Fitting an antibody to an acidic helix and a hydrophobic sheet on a frog stefin

A surface that mixes carboxylates with exposed hydrocarbon poses two chemical problems at once. Charged groups need polar partners to replace the water they lose, while nonpolar groups need a close-fitting cover. The target, Stefin-2-like from Xenopus laevis, presented such a surface, with an acidic helix beside strands bearing methionine, valine and tyrosine. All structures and outcomes here came from prediction rather than experiment, so effects on binding are at best informed estimates.

Target: MESSLLLGGFSEVQPAANEAEVLEICDKIRPEVEAKIGENFAEFQAIEYRMQVVAGMIYLIKVYTGNGEYLHIEVLSNLEGGGLELLKYERGKSRDDLLRP

Starting antibody Fv: VH: EVQLQESGPSLVKPSQTLSLTCSVTGDSVTNHYWSWIRKFPGNKLEYMGYISNRGDTYYHPSLKSRISITRDTSKNQYYLQLNSVTTEDTATYYCASASKHVWGAGTTVTVSS VL: DIVLTQSPATLSVTPGDSVSLSCRASQSISLLLHWYQQKSHESPRLLIKYADQLMSGIPSRFSGSGSGTDFTLSINSVETEDFGMYFCQQKFQLPSTFGGGTKLEIK

Co-folded model of the target and the binder:
Amino acid sequence: MESSLLLGGFSEVQPAANEAEVLEICDKIRPEVEAKIGENFAEFQAIEYRMQVVAGMIYLIKVYTGNGEYLHIEVLSNLEGGGLELLKYERGKSRDDLLRP
Amino acid sequence: EVQLQESGPSLVKPSQTLSLTCSVTGDSVTNHYWSWIRKFPGNKLEYMGYISNRGDTYYHPSLKSRISITRDTSKNQYYLQLNSVTTEDTATYYCASASKHVWGAGTTVTVSS
Amino acid sequence: DIVLTQSPATLSVTPGDSVSLSCRASQSISLLLHWYQQKSHESPRLLIKYADQLMSGIPSRFSGSGSGTDFTLSINSVETEDFGMYFCQQKFQLPSTFGGGTKLEIK
Repeated sequence: MESSLLLGGFSEVQPAANEAEVLEICDKIRPEVEAKIGENFAEFQAIEYRMQVVAGMIYLIKVYTGNGEYLHIEVLSNLEGGGLELLKYERGKSRDDLLRP
Repeated sequence: EVQLQESGPSLVKPSQTLSLTCSVTGDSVTNHYWSWIRKFPGNKLEYMGYISNRGDTYYHPSLKSRISITRDTSKNQYYLQLNSVTTEDTATYYCASASKHVWGAGTTVTVSS
Repeated sequence: DIVLTQSPATLSVTPGDSVSLSCRASQSISLLLHWYQQKSHESPRLLIKYADQLMSGIPSRFSGSGSGTDFTLSINSVETEDFGMYFCQQKFQLPSTFGGGTKLEIK
């Protein structure tokens, strides 16, 4: 996919409902996101994602947090045991804001 | 390490309800998405559906009218119910964790008079 | 539903041979294809996820390639423990679907 190479090798956007692994990653990383932001969200629902192959997988996920508000989070999932690391986050996003590396 | 084991009857009569249990060890049933998959005679695999770590479900559209996936967090188990079975539901049934890529050993269910 | 067509249906080889198994999707599924191995009387084991990501503990003689509609599982120098069924699965669209399988058997 030529567009993913221009964007640092990330895939096209995919709906999150199709990938239980991504839904589960989102649920597992939630406490770290809430701790770093300093808020507990009423909702935390993965909406769509992009992925990049590295030594493991990087997921860029759009998360609905309720009240029309969205986050973009970047999560590293390593191959050996499924450890997760929150790499970065952006808050204040809308439904239509593009997932950008 | 997560381990899964299916249990239930090996023989069910047509028009009855097939009920299977998946017993989970090594992790909590509330920590993962849990699936049911079946393999028909002739090696065709069909993804039946899942129950999420929050208890939400997805069902294959062809099964939606007769399938139910539930869980019991106190027993660390999740369940498959398939109503109104026919001989076409004869298969080996597997429970599986989506993110851990671990499958149970499978249990063969025959639907026959 | 997305149809996955695996070929050949049966592949008869001698240990030491190198082989390729094909999975073709009825529409583009990007990289969202997984490969499973199932030996007789065993549960399926995930070999490769996302077309080419080898799972931990799987021998390096296994590899995957492809994107879009055409995917390949390669085994370099087949060993006796490799005989069995191989299935591909797509995770691009619900419901998730599987290929019909390729049987790898001893010649």

Antibody residues carry HC (heavy chain) or LC (light chain), and unprefixed residues belong to the target. Numbering is sequential along each chain. Each variant was compared with the baseline, the best design up to that point.

Variant 1. LC Ser30Asp, in CDR-L1, left the calculation essentially indifferent. The serine had only grazed Gln14, whereas aspartate lay against Glu12 and hydrogen-bonded to its backbone. Bringing two carboxylates together may have offset that bond. The starting design remained the baseline.

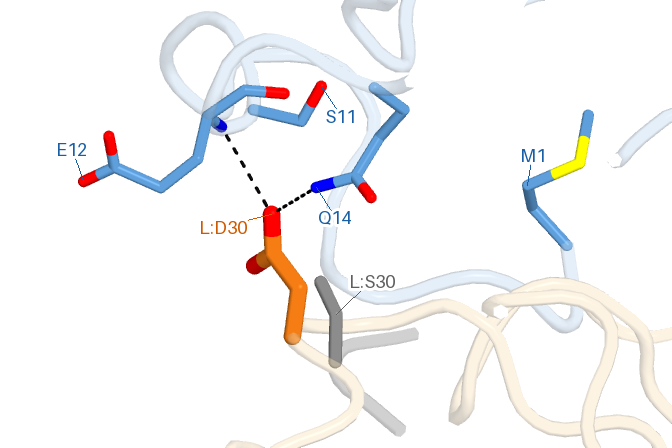
LC Ser30Asp near Ser11, Glu12 and Gln14, with the old side chain gray, the new one orange and target residues blue. Dashes in these pictures mark polar contacts in a single prediction; some don't hold up in repeat predictions, and the text doesn't count them.

Variant 2. HC Asn31Ile with LC Leu32Val and Tyr50Phe was strongly disfavored by the calculation. No reliable binding position emerged. LC Leu32 had touched Gln14 and Met51, while LC Tyr50 had covered Met51 and Met57 and hydrogen-bonded to Tyr59. Valine shortened one side chain and phenylalanine removed the other's hydroxyl, but blame could not be apportioned.

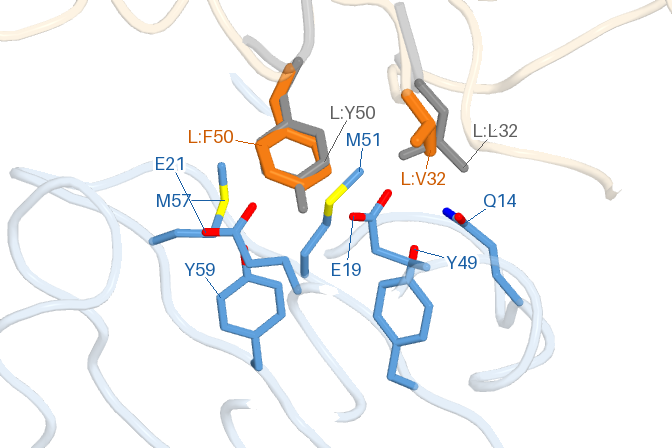
LC Tyr50Phe and Leu32Val with Gln14, Met51, Met57 and Tyr59.

Variant 3. LC Leu32Met, Tyr50Lys, Lys91Arg and Leu94Gly together were also heavily disfavored, and the model could not place the antibody with confidence. Lysine put a charge where a ring had covered two methionines, and glycine removed the side chain that had met Asn18. Either could have hurt, as could altering Glu19's salt-bridge partner, LC Lys91.

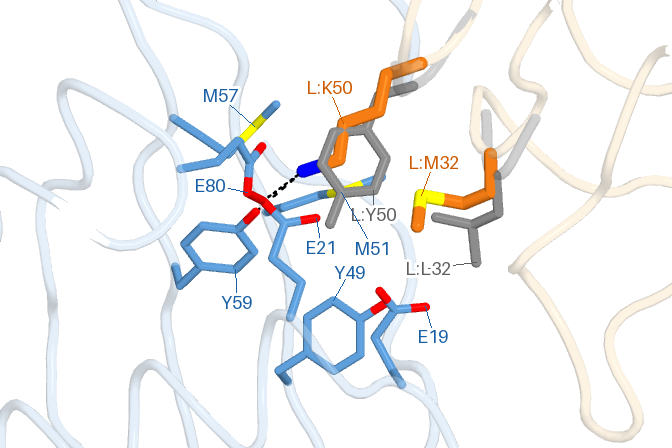
LC Tyr50Lys and Leu32Met with Tyr49, Met51, Met57 and Tyr59.

Variant 4. LC Leu31Ala alone was sharply disfavored, leaving the docking uncertain. The leucine had made no consistent target contact, so contacts did not explain the result. Its bulk may have supported the shape of CDR-L1.

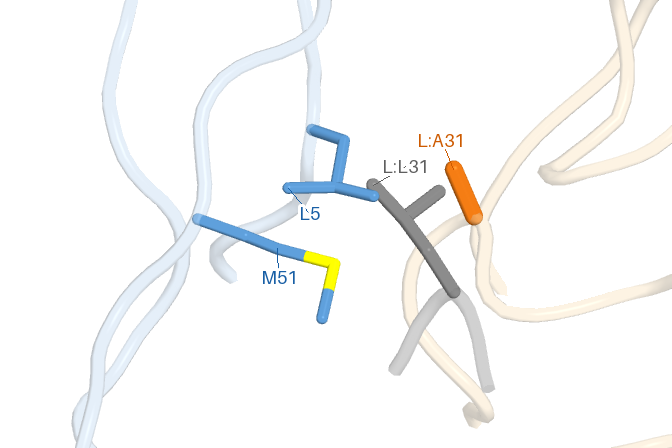
LC Leu31Ala near Leu5 and Met51.

Variant 5. The calculation strongly disfavored HC His32Trp and Tyr33Phe combined with LC Lys49Tyr, and found no dependable arrangement. HC His32 had hydrogen-bonded to Glu24, HC Tyr33 had lain along Ala20, Leu23 and Glu24, and the framework residue LC Lys49 had formed a salt bridge with Glu21. Offering less polarity and charge to an acidic helix was a plausible cause.

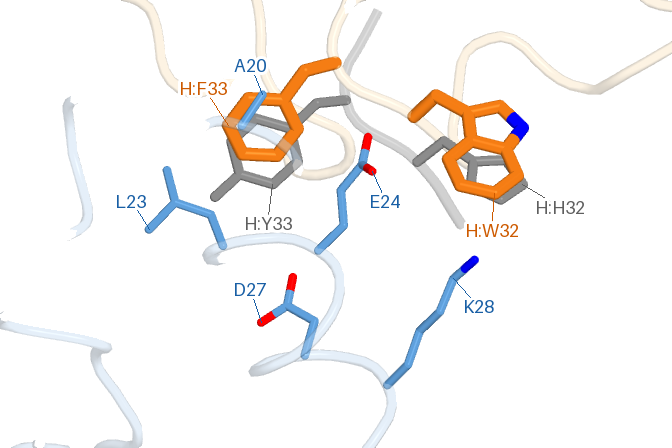
HC Tyr33Phe and His32Trp beside Ala20, Leu23, Glu24 and Asp27.

Variant 6. LC Leu32Phe was favored by the calculation and became the baseline. Leucine had touched Gln14 and Met51; phenylalanine kept Gln14 and reached Tyr49 instead, suggesting that a broad, flat ring suited this edge of the sheet. Across the interface, HC Tyr33 took over from HC Asn53 in hydrogen-bonding to Asp27.

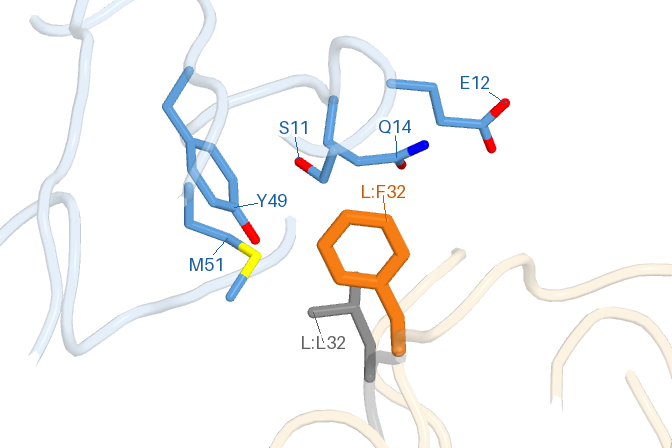
LC Leu32Phe among Ser11, Gln14, Tyr49 and Met51.

Variant 7. HC Tyr33Leu with LC Gln53Val and Lys91His was disfavored. Leucine kept Ala20 and a backbone bond to Glu24, but lost the ring's packing on Leu23 and Glu24 and the bond to Asp27. Histidine reduced the Glu19 salt bridge to a hydrogen bond, while valine merely preserved contact with Val53. The losses along the helix probably outweighed several new hydrogen bonds nearby.

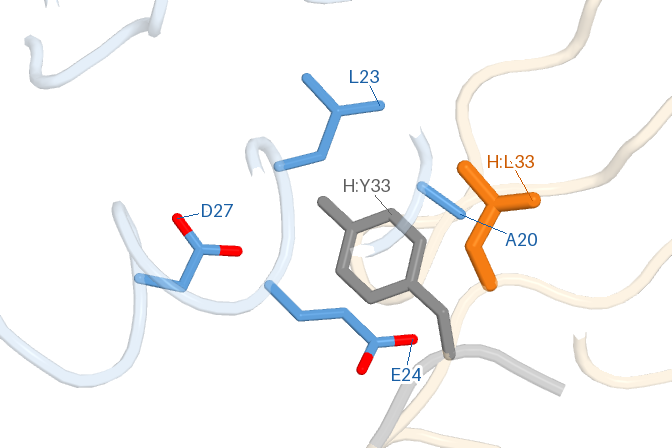
HC Tyr33Leu against Ala20, Leu23, Glu24 and Asp27.

Variant 8. The calculation favored LC Gln53Leu, in CDR-L2, and it was carried forward. Glutamine had touched only Val53, whereas leucine also reached Met57 and Leu79. Exchanging an amide for hydrocarbon presumably let this nonpolar cluster shed water without burying an unpaired polar group.

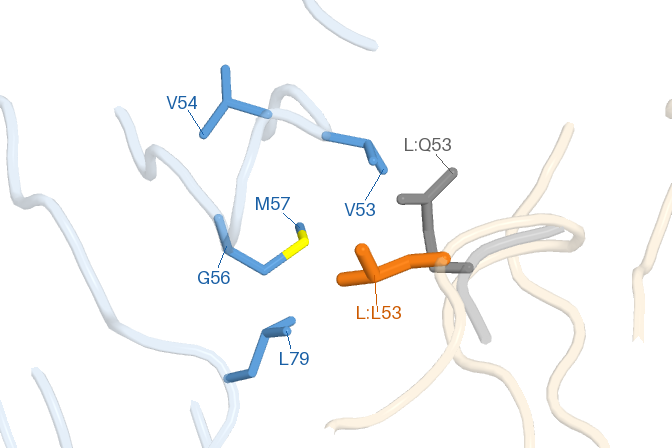
LC Gln53Leu with Val53, Met57 and Leu79.

Variant 9. HC Ser99Pro, in CDR-H3, was disfavored. Serine had rested on Glu21 and hydrogen-bonded to Glu24. Proline touched both but, lacking a hydroxyl and a backbone NH, could donate no hydrogen bond. Covering a carboxylate while removing its partner was the likely cost.

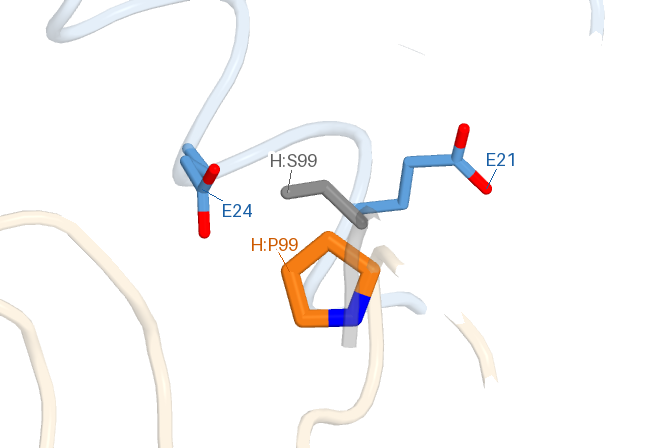
HC Ser99Pro beside Glu21 and Glu24.

Variant 10. HC Asn53Arg and His101Gly with LC Phe92Met were strongly disfavored. Arginine touched Asp27 as asparagine had, without forming a salt bridge, and methionine preserved the Gln14 contact and backbone bond to Asn18. Glycine gave up a marginal contact with Glu21, and LC Lys91 no longer packed against Glu19. These small changes hardly explained so large a drop.

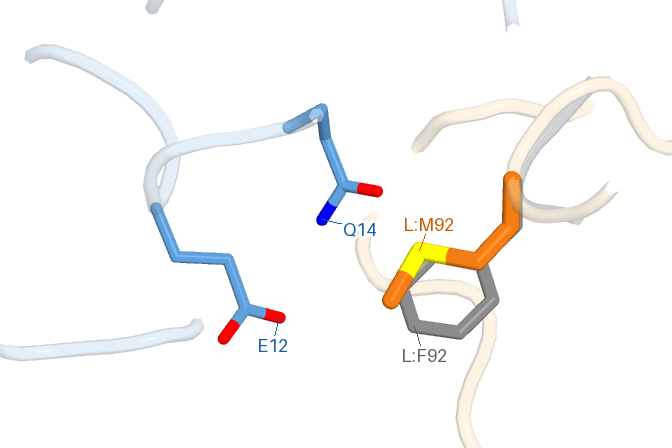
LC Phe92Met near Glu12 and Gln14.

Variant 11. HC Arg54Glu with LC Phe32Tyr, Lys49Arg and Ser56Pro was disfavored by the calculation. The charge reversal removed a salt bridge to Asp27. Tyrosine lost Ser11 and Tyr49, and proline lost Leu79 and Glu80, although arginine maintained the bridge to Glu21. With three positions giving up contacts, no single cause stood out.

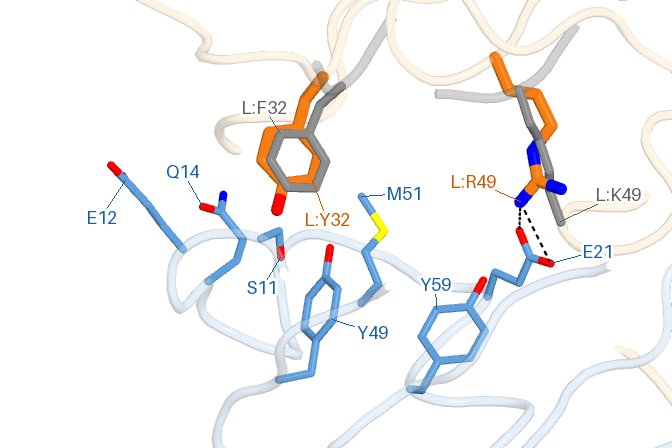
LC Phe32Tyr and Lys49Arg with Ser11, Gln14, Glu21, Tyr49 and Met51.

Variant 12. HC Tyr33Leu and Asn53Arg with LC Phe32Leu were heavily disfavored, and no trustworthy complex was predicted. One ring had covered the helix, and the other had spanned Ser11, Gln14, Tyr49 and Met51. Shrinking both may have weakened two anchors at once, though the arginine could also have contributed.

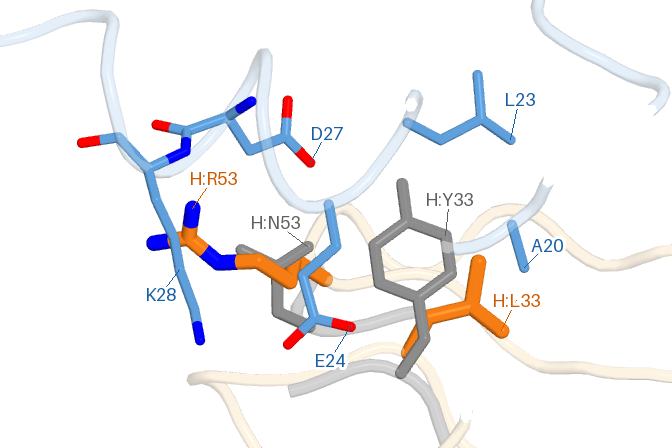
HC Tyr33Leu and Asn53Arg with Ala20, Leu23, Glu24 and Asp27.

Variant 13. LC Phe32Trp, Lys49Arg, Leu53Tyr and Ser56Arg were, together, neither favored nor disfavored, so the baseline stood. Tryptophan added contact with Glu12 and a hydrogen bond to Tyr49, and LC Arg49 added one to Tyr59. LC Tyr53 bonded to the Gly56 backbone but abandoned Met57 and Leu79, while LC Arg56 lost Leu79 and the hydrogen bond to Glu80. Gains and losses apparently cancelled.

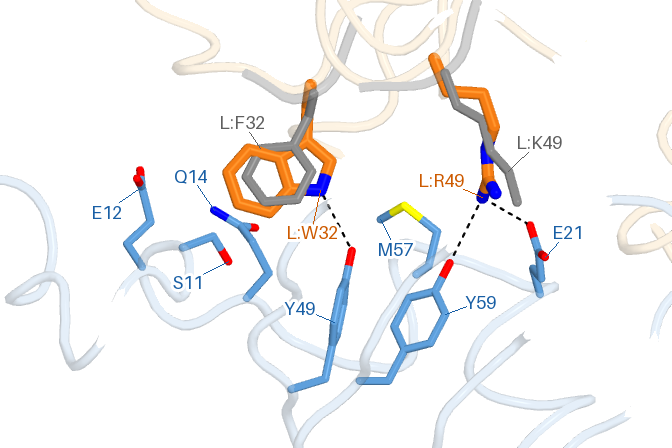
LC Phe32Trp and Lys49Arg with Glu12, Glu21, Tyr49 and Tyr59.

Variant 14. The calculation strongly disfavored HC Asn53His with LC Tyr50Glu, Leu53Tyr and Phe92Arg, and could not settle on a placement. Glutamate replaced the ring covering Met51 and Met57, and arginine replaced the ring on Gln14. Burying charge against the methionines would be costly, although this combination did not isolate that effect.

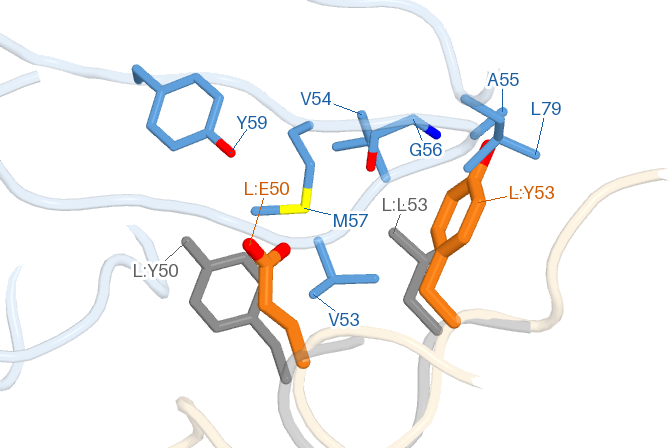
LC Tyr50Glu and Leu53Tyr laid onto the baseline's pose, near Val53, Met57, Tyr59 and Leu79.

Variant 15. HC Asn31Ser, in CDR-H1, made no appreciable difference and was not kept. Asparagine had brushed Glu24 and Lys28, while serine's backbone hydrogen-bonded to Lys28. Such a bond needs no particular side chain, and at the rim it may have been worth little.

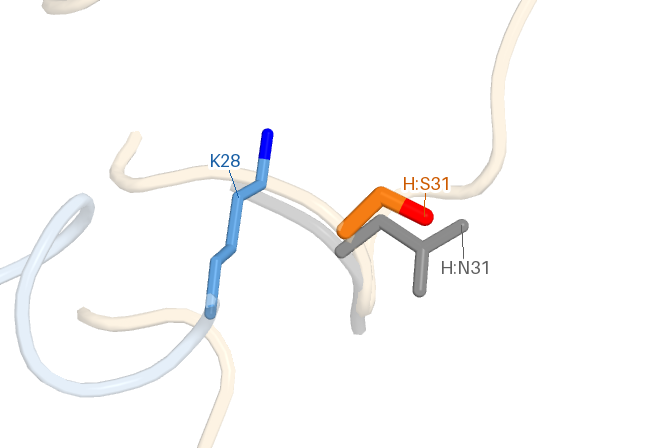
HC Asn31Ser beside Lys28.

Variant 16. HC Asn31Ser and Tyr50Trp with LC Ser30Asp and Leu31Met were favored, and all four entered the baseline. Tryptophan, in CDR-H2, extended coverage from Ala20 to Leu23. Serine and aspartate repeated their bonds to Lys28 and Glu12, methionine lost the Met51 contact that leucine had by then acquired, and LC Tyr50 regained its bond to Tyr59. Since serine and aspartate had each been neutral alone, the larger ring was a plausible but unproven source of the gain.

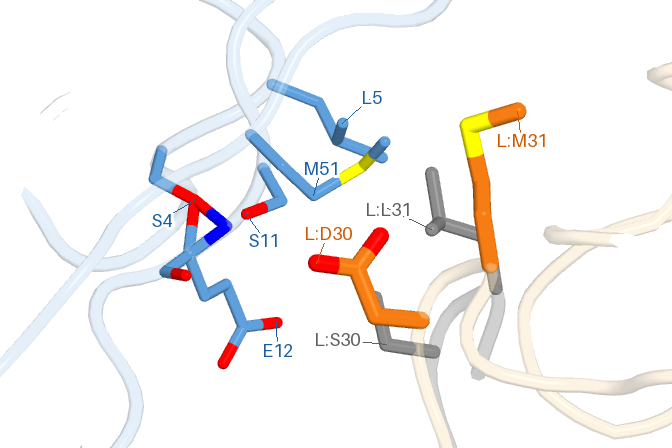
LC Leu31Met and Ser30Asp near Ser11, Glu12 and Met51.

Variant 17. HC Lys100Arg with LC Asp52Leu and Phe92Tyr was favored by the calculation and became the baseline. Tyrosine, in CDR-L3, kept the Gln14 and Asn18 interactions and added a hydrogen bond to Glu12. Arginine lost lysine's bond to the Gly81 backbone, and leucine, like aspartate, only skimmed Val53. The new hydroxyl may have helped, as may removing a negative charge near an acidic target.

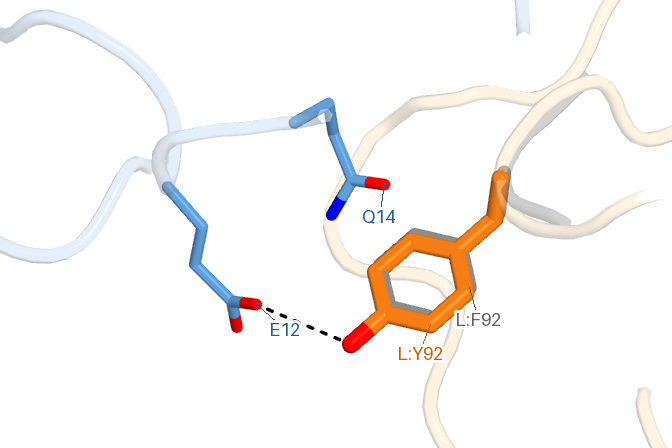
LC Phe92Tyr with Glu12 and Gln14.

Variant 18. LC Asp30Ser, Phe32Leu and Tyr92Phe, all returns to starting residues, were disfavored. Both hydrogen bonds to Glu12 disappeared, and leucine exchanged Ser11 and Tyr49 for Met51. The result agreed with variant 6 and suggested that the grip on this loop mattered.

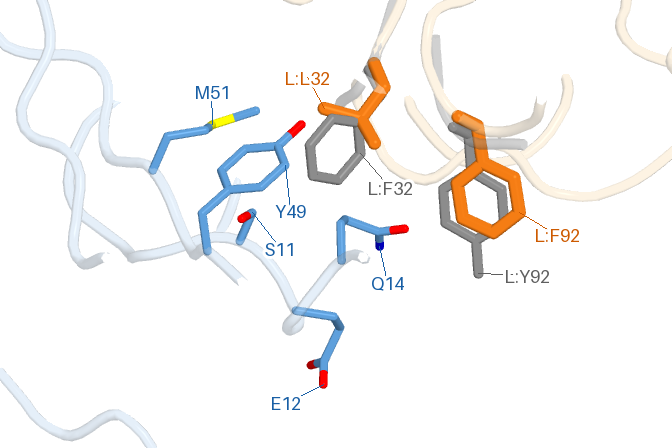
LC Phe32Leu and Tyr92Phe with Ser11, Glu12, Gln14, Tyr49 and Met51.

The best design overall was variant 17, which the calculation strongly favored over the start and docked with confidence. It carried HC Asn31Ser, Tyr50Trp and Lys100Arg, and LC Ser30Asp, Leu31Met, Leu32Phe, Asp52Leu, Gln53Leu and Phe92Tyr.

Final sequence: VH: EVQLQESGPSLVKPSQTLSLTCSVTGDSVTSHYWSWIRKFPGNKLEYMGWISNRGDTYYHPSLKSRISITRDTSKNQYYLQLNSVTTEDTATYYCASASRHVWGAGTTVTVSS VL: DIVLTQSPATLSVTPGDSVSLSCRASQSIDMFLHWYQQKSHESPRLLIKYALLLMSGIPSRFSGSGSGTDFTLSINSVETEDFGMYFCQQKYQLPSTFGGGTKLEIK

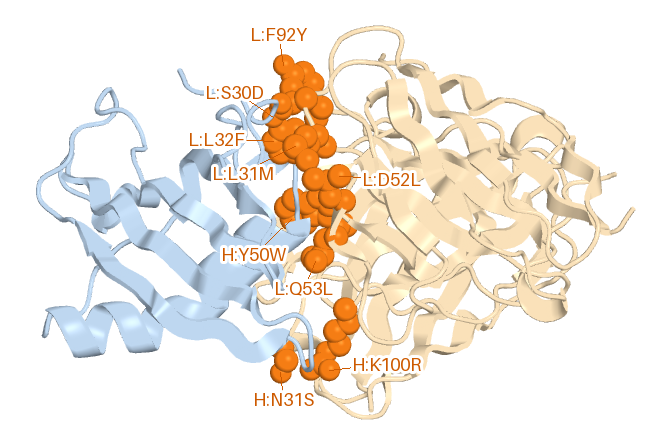
The final complex, with the target pale blue, the antibody pale orange and side chains that differ from the start as orange spheres.

Along the helix, the predictions favored designs that gave each carboxylate a partner: LC Lys91 for Glu19, LC Lys49 for Glu21, HC His32 for Glu24, and HC Arg54 and Tyr33 for Asp27. The rings of HC Tyr33 and Trp50 covered Ala20 and Leu23 between those charges.

On the sheet and neighboring loops, they favored an aromatic ring at LC 32 against Gln14 and Tyr49, and leucine at LC 53 against Val53, Met57 and Leu79, the two positions where a single replacement improved the design. The best design also kept LC Tyr50 over Met51, Met57 and Tyr59, and offered Glu12 the hydroxyl of LC Tyr92.

The predictions argued against alanine at LC 31 and proline at HC 99. With less certainty, because the replacements came in groups, they also argued against altering HC Tyr33 or LC Tyr50, shrinking LC 32, and removing the positive charges that faced the helix.